Mutating a minibinder against the ribosomal silencing factor RsfS

The target was RsfS from Planctomycetota: MAKRVPRSARSPAAKPARAPRVTKIIPDSTRPRPKPTRPTDKARAFAVACAKLLAQNHCEDITALDLVGVSPICDYFVIATGTSDRQLRAVADHLTDLGKASGDKPFGVAGYDEGAWIIVDYVDVVIHLFDADKRAYYDLDSLWGDRPKVDWA

The starting binder was: MSEIEELKELIKEAEEEIEELRKEYERVLKYYPNKPYTPNPLEYIYKTTGDRLNSELEYLKEELRKLQ

Predicted complex (target, then binder):
């Protein structure tokens, strides 16, 4: 079933901000996002690895959520708070490098230049990196608060 | 189940998944009704997932038309 003709990317709507540094993956808002294909136990293990990496880099309030069979966009969220836009960009770069070690790369990285809410999108695992004000404002923890937490530590 | 019936069931499932996606994104947006965020880093996930689902739906509808 994988022989469908994908939509081509033609829109400039996702113009990059000036000069992304280590992560050059800019989401192409005209390219269809693929379906998760990794087995959910491997996706869970990757989510745990991401959470551990975030802890090692001194992010706070790290939460991993199990969305398997509930959300149409992914199997796992990982949510963390950083103390500066520089830290958030640095950990986003580390998360991209983590995937490379296993032959994987994000489908997209959003919000990198702003450094207030960065999404590193591995499709089956979506990592949300917030500054404290944005974490409190958007409150994804409450929005998905009824979902099981993954024990990552 | 005939090929036509299988395609009709797959079409229904695709339409249901598109509606689930719409409802989830609408719930996300309603959480902040007075403060539109631009750029919204989450918006591209819902848009590009929707594009895939709509493409799959159109493919299934085309396959059904070929049999009718």
């Amino acid at each position: 079933m994988a022989k469908r003709v994908p939509r081509s990317a033609r829109s400039p709507a996702a113009k990059p901000a000036r000069a992304p540094r280590v992560t050059k993956i800019i989401p192409d808002s005209t390219r269809p996002r693929p379906k998760p294909t990794r087995p959910t136990d491997k996706a869970r293990a990757f989510a745990v690895a991401c959470a551990k990496l975030l802890a090692q880099n001194h992010c706070e309030d790290i939460t991993a959520l199990d969305l398997v069979g509930v959300s149409p966009i992914c199997d796992y969220f990982v949510i963390a708070t950083g103390t500066s836009d520089r830290q958030l960009r640095a950990v986003a770069d580390h998360l991209t490098d983590l995937g490379k070690a296993s032959g994987d790369k994000p489908f997209g990285v959003a919000g990198y230049d702003e450094g207030a809410w960065i999404i590193v999108d591995y499709v089956d695992v979506v990592i949300h990196l917030f500054d404290a004000d944005k974490r409190a404002y958007y409150d994804l923890d409450s929005l998905w608060g009824d979902r099981p937490k993954v024990d990552w530590a | 189940m005939s090929e036509i019936e299988e395609l009709k069931e797959l079409i229904k499932e695709a339409e249901e998944e598109i509606e689930e996606l719409r409802k989830e994104y609408e719930r996300v947006l309603k959480y902040y009704p007075n403060k539109p965020y631009t750029p919204n880093p989450l918006e591209y996930i819902y848009k590009t997932t929707g594009d895939r689902l709509n493409s799959e739906l159109e493919y299934l509808k085309e396959e059904l038309r070929k049999l009718q």

Nothing was tested at the bench, so every structure and every effect on binding described here is a prediction.

1. The first mutant combined L29A, Y31F and P41N. Binder Leu29 had no steady contact, Tyr31 lay against target Leu143, and Pro41, in helix 2, rested on target Trp117 and Ile119. It was predicted to be a better binder than the starting design and became the running best. Ala29 stayed out of the interface, Phe31 reached target Asp139 as well as Leu143, and Asn41 kept the proline's packing while hydrogen-bonding to the Trp117 backbone. Proline has no hydrogen to donate, so that bond is a plausible source of the gain, though the mutations were not separated.

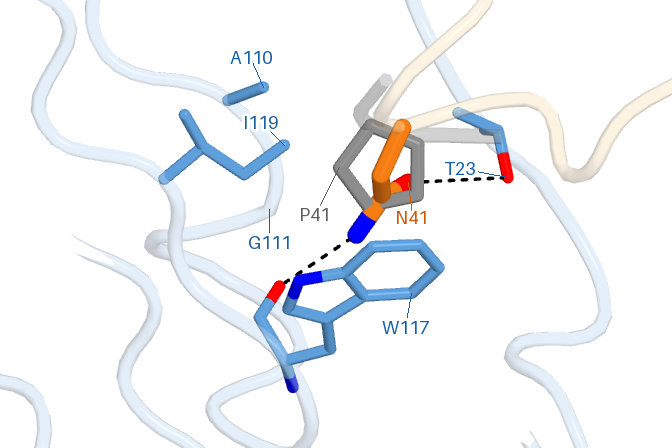
P41N beside target Trp117 and Ile119, with the old side chain gray, the new one orange and target residues blue. These views use one predicted model apiece and draw its polar contacts as dashes; the description keeps to bonds found in a majority of the models.

2. L42F and Y46V altered helix 2, where Leu42 touched target Trp117 and Ile119 and Tyr46 touched target Ile73. In the model, they made the binder less sticky. Phe42 turned to target Ile73 and Trp144, Val46 made no lasting contact, and binder Glu24 lost its hydrogen bond to target Ser71. Moving the aromatic bulk along the helix apparently disturbed the fit.

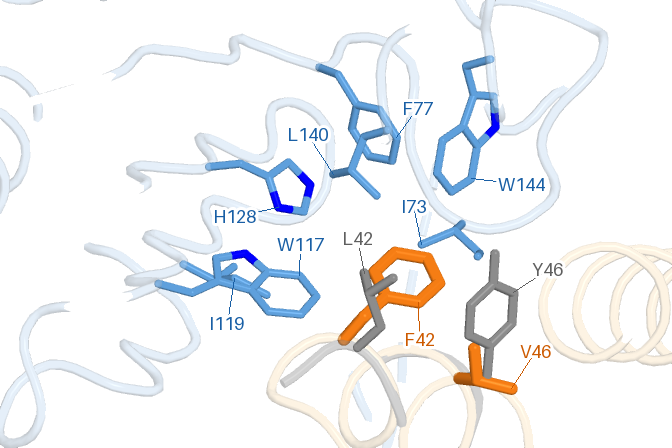
L42F and Y46V with target Ile73, Trp117, Ile119 and Trp144.

3. E24Q, V28L and K35W came next. In helix 1, Glu24 hydrogen-bonded to target Ser71 and touched Pro72, while Val28 sat against target Leu143 and Trp144; the binder's loop residue Lys35 leaned on target Tyr137. Modeling suggested a large loss of affinity. The binder shifted, and the new side chains only grazed the target. Glutamine did not reproduce the bond to Ser71, and leucine may have been a poor fit for the valine's niche.

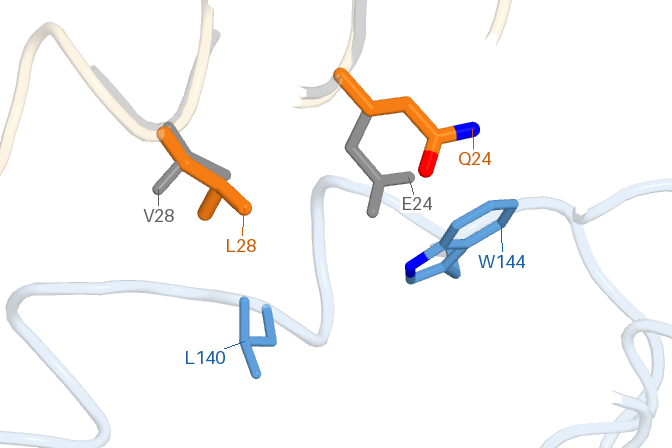
Overlay of E24Q and V28L near target Leu140 and Trp144.

4. L21Y, V28Q and N41Y replaced the leucine on target Pro72, the valine on target Leu143 and Trp144, and the asparagine bonded to target Trp117. This mutant was predicted to bind far worse than the running best. In a shifted pose, Tyr21 met target Ile73, Gln28 kept only Leu143, and Tyr41 hydrogen-bonded to target Asp121 instead. Binder Glu24 let go of Ser71. Larger side chains may have displaced the helices, and a polar amide is an unpromising partner for a hydrophobic patch.

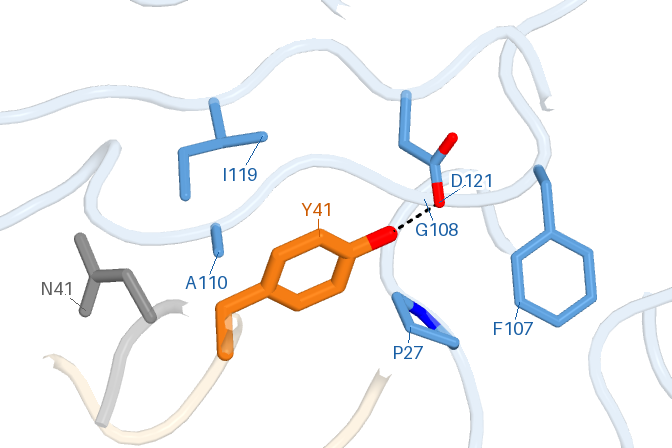
Overlay of N41Y with target Ala110, Ile119 and Asp121.

5. F31I, K35V and R52Y removed the ring on target Asp139 and Leu143, the lysine on target Tyr137, and the helix 2 arginine that hydrogen-bonded to the backbone of target Arg33 and lay along target Pro34 and Lys35. The computed binder was much less sticky. No reliable pose emerged, so the new contacts could not be read. Losing the arginine's long, flexible reach along the target loop is one possible cause.

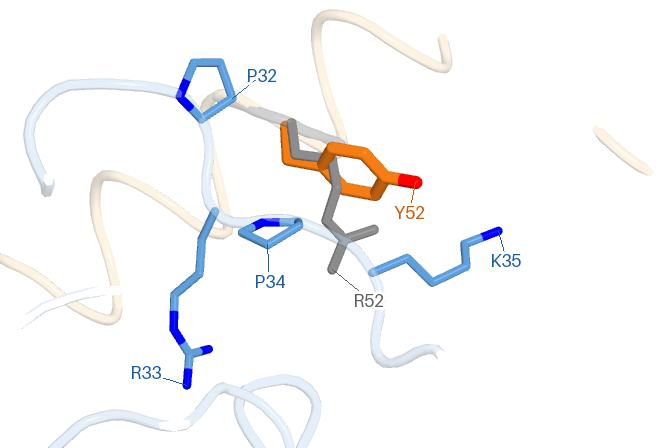
Overlay of R52Y along target Pro32, Arg33, Pro34 and Lys35.

6. E24K reversed the charge beside target Ser71, and Y44H replaced a helix 2 tyrosine that packed against target Phe107 and Ala110 and hydrogen-bonded to Asp121. Modeling suggested that the binder lost much of its affinity. It could not be placed with confidence. Lysine cannot accept a hydrogen bond as glutamate does, and histidine is shorter than tyrosine, so either site may have suffered.

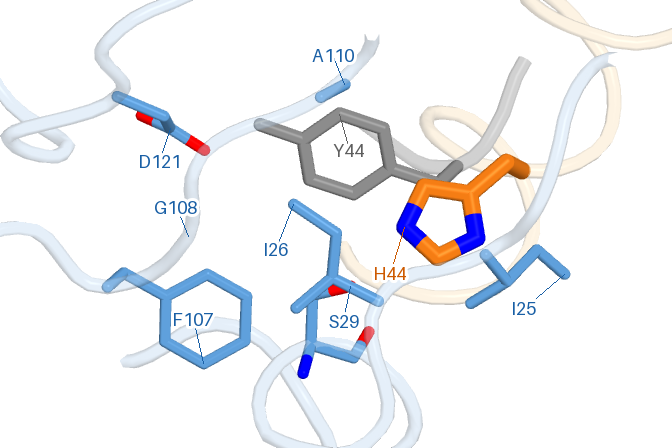
Overlay of Y44H with target Phe107, Ala110 and Asp121.

7. E24S and R52D shortened the side chains facing target Ser71 and the target's Arg33 loop. The predicted binding was far weaker than that of the running best. The binder moved: Ser24 touched only target Pro72, Asp52 touched target Pro32 and Arg33, and both original hydrogen bonds disappeared. Binder Tyr44 also left Phe107 and Ala110. A negative charge near this basic loop might look attractive, but reach and backbone bonding seemed to matter more.

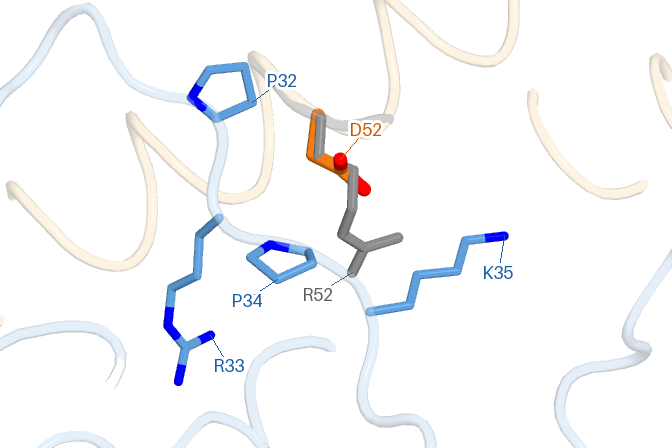
Overlay of R52D beside target Pro32, Arg33, Pro34 and Lys35.

8. E24W, F31Y and Y32F changed the glutamate on target Ser71, the phenylalanine on target Asp139 and Leu143, and a loop tyrosine that touched target Tyr138 and Leu143 and hydrogen-bonded to the Tyr138 backbone. Together they left the modeled binder far less sticky, with no trustworthy pose. The starting design had accommodated Tyr31, so suspicion fell more on the bulky Trp24 and the hydroxyl missing from position 32.

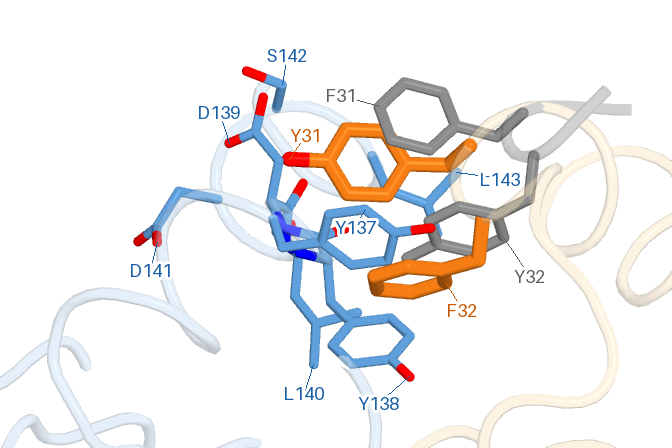
Overlay of F31Y and Y32F with target Tyr138, Asp139 and Leu143.

9. V28A, Y44S and R52T trimmed the side chains on target Leu143 and Trp144, on Phe107 and Asp121, and on the Arg33 loop, respectively. The model indicated a steep fall in affinity and offered no dependable placement. These small residues probably gave up too much packing across the interface, although their individual shares were unknown.

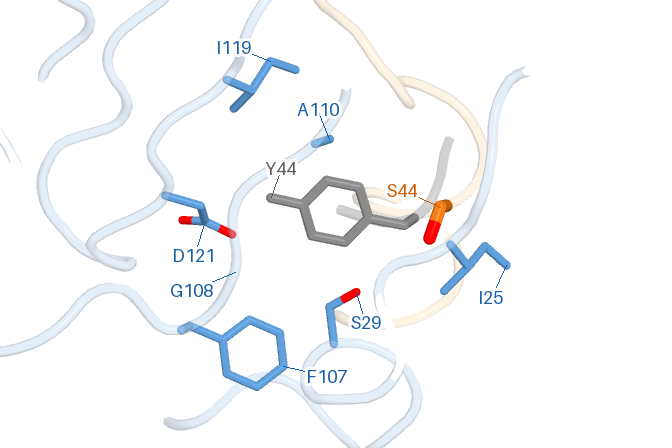
Overlay of Y44S with target Phe107, Ala110 and Asp121.

10. E24L and N41H replaced the hydrogen-bonding partners of target Ser71 and Trp117. The mutant was computed to be a far worse binder than the running best. His41 preserved the asparagine's bond and packing. Leu24 nestled against target Pro72, Ile73 and Trp144, but the Ser71 bond was gone, and binder Val28 lost Leu143 and Trp144. This pointed to position 24, where hydrophobic packing apparently could not replace the polar contact.

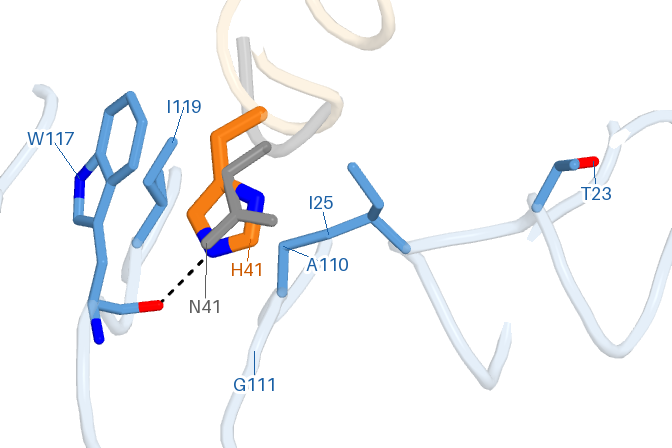
N41H beside target Trp117 and Ile119.

11. V28F and F31V exchanged a small side chain and a ring, both of which touched target Leu143. The swap made the binder much less sticky in the prediction. Phe28 reached target Tyr138, Leu140 and Leu143 but not Trp144, Val31 kept only Leu143, and binder Tyr44 lost its bond to target Asp121. The patch seemed to depend on where the bulk sat, with a ring at 28 perhaps levering the binder out of register.

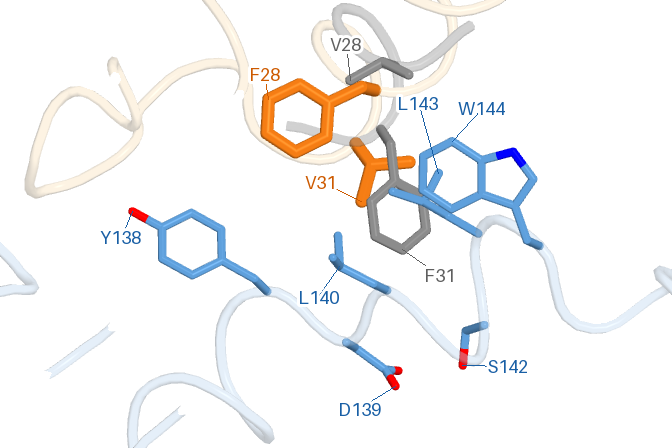
V28F and F31V with target Tyr138, Leu140, Leu143 and Trp144.

12. R27K replaced a helix 1 arginine that hydrogen-bonded to the backbone of target Leu143, close to the like charge of target Arg147. P39S replaced a loop proline that brushed target Tyr138. Modeling suggested that the binder lost affinity. Lys27 touched Leu143 without the bond, and Ser39 had no steady contact. The missing bond or a floppier loop could have been responsible.

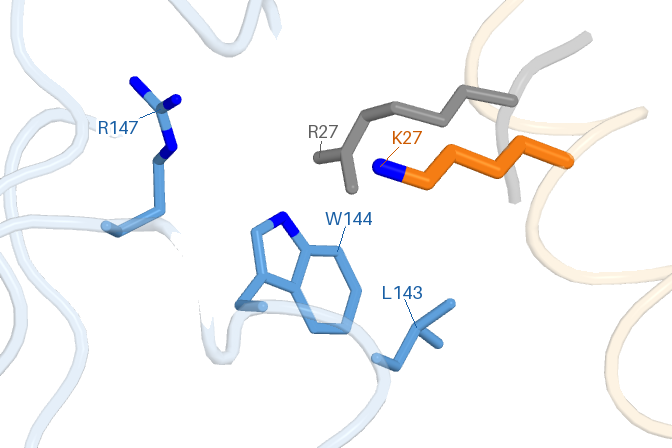
R27K near target Leu143, Trp144 and Arg147.

13. E24T, R27K and N41Q changed the residues bonded to target Ser71, Leu143 and Trp117, respectively. This was predicted to be a worse binder than the running best. Yet each bond survived, and Lys27 added a salt bridge to target Asp146. Binder Val28, however, came away from Leu143 and Trp144, and Tyr44 from Ala110. The loss may therefore have lain in packing, which intact hydrogen bonds did not make up for.

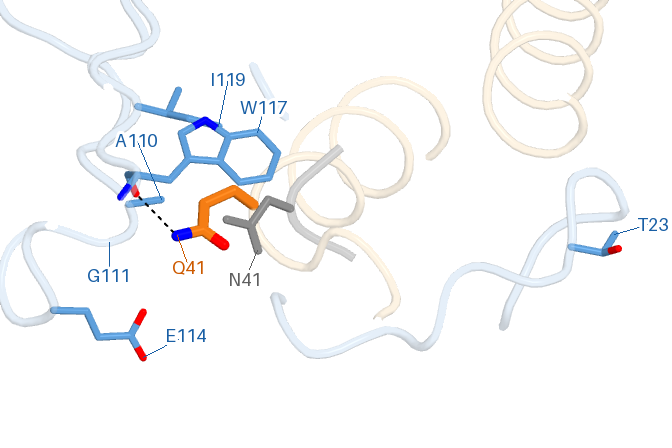
N41Q beside target Trp117 and Ile119.

14. L21F enlarged the residue on target Pro72, and D51N neutralized the helix 2 aspartate on target Pro32. The pair reduced the binder's predicted stickiness. Phe21 stayed on Pro72, while Asn51 traded Pro32 for a hydrogen bond to the backbone of target Ser29. Binder Thr48 also left Pro32, and Glu24 lost Ser71, possibly nudged by the ring one turn away.

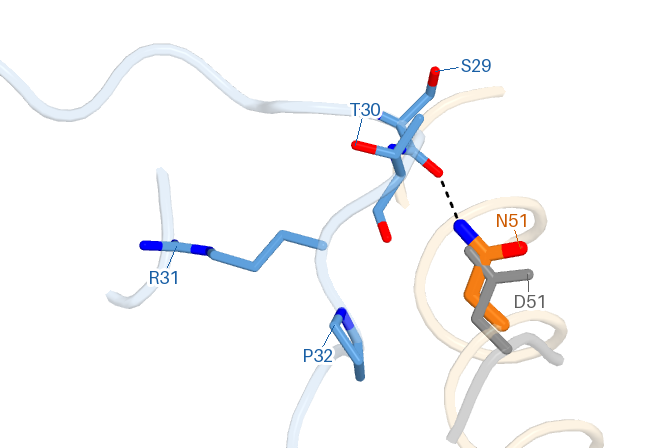
D51N with target Ser29, Arg31 and Pro32.

15. E20N changed a helix 1 glutamate that skimmed target Pro72, and K35L changed the lysine on target Tyr137. Modeling suggested that the binder roughly retained its affinity, and the running best was kept. Asn20 still skimmed Pro72, and Leu35 only brushed target Tyr137 and Tyr138. Both positions seemed peripheral, with neither charge essential.

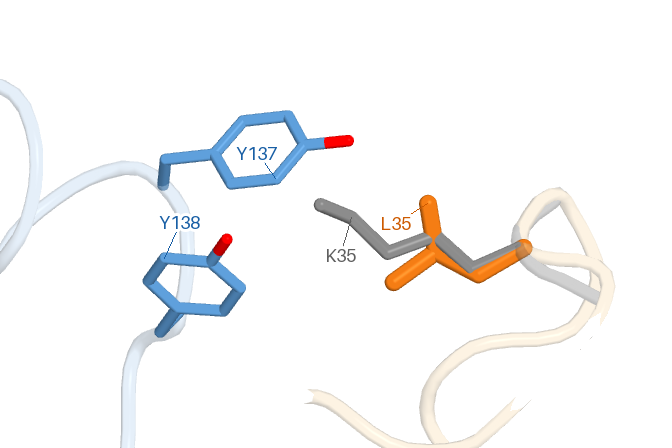
Overlay of K35L beside target Tyr137 and Tyr138.

16. E17T replaced another helix 1 glutamate that grazed target Pro72, and K35P again replaced the lysine on target Tyr137. The mutant was predicted to bind better and became the running best. Thr17 remained marginal, Pro35 had no steady target contact, and a little packing was lost elsewhere, so the contacts did not explain the gain. Proline may have stiffened the binder's loop, but it was not tried without E17T.

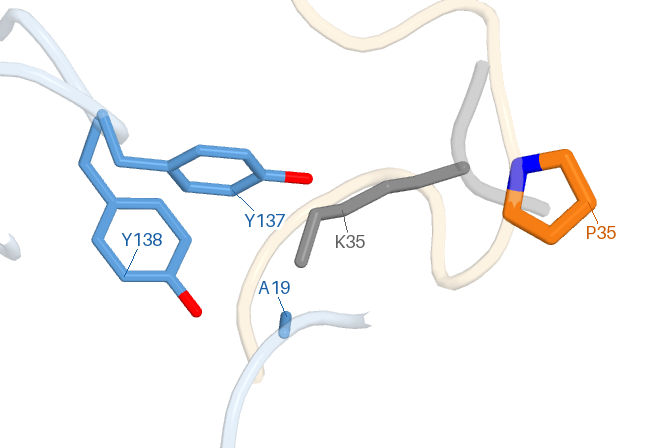
K35P near target Ala19, Tyr137 and Tyr138.

The best design overall carried L29A, Y31F and P41N from mutant 1 and E17T and K35P from mutant 16. It had a confidently modeled interface and was predicted to bind far better than the starting design.

Its sequence was: MSEIEELKELIKEAEETIEELRKEYERVAKFYPNPPYTPNNLEYIYKTTGDRLNSELEYLKEELRKLQ

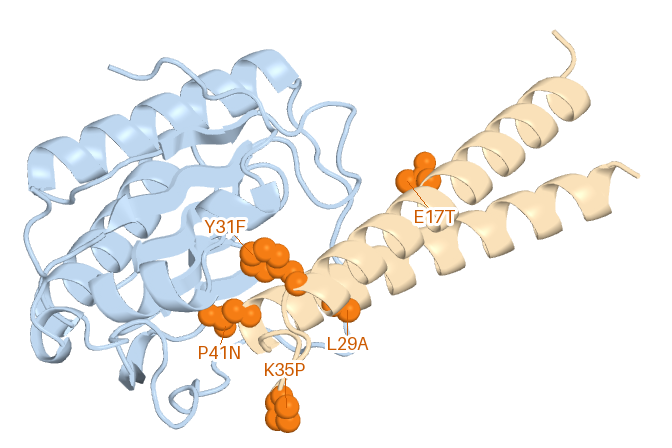
The whole final complex, with the target pale blue, the binder pale orange and side chains that differ from the start as orange spheres.

The predictions favored a binder that paired closely fitted packing with hydrogen bonds, many to the target backbone, although mutations always came in groups and single-position preferences remain inferences. In helix 1, they favored glutamate at 24 for target Ser71, leucine at 21 for Pro72, and arginine at 27 for the Leu143 backbone. The target's Leu143 and Trp144 patch suited a compact valine at 28, with phenylalanine at 31 alongside and tyrosine at 32 bonding to the Tyr138 backbone.

In helix 2, they favored a small hydrogen-bond donor at 41, asparagine, for the target's Trp117 backbone, with leucine at 42 beside it. Tyrosine at 44 bridged target Phe107 and Asp121, Ile45 and Tyr46 covered target Ile73, and Thr48 and the long Arg52 held the target's Arg33 loop. The models argued against replacing Glu24, resizing Val28, exchanging Tyr44 or Arg52, and adding rings at 21 or 42. The room for change lay mostly at the margins, at binder positions 17, 20, 29 and 35.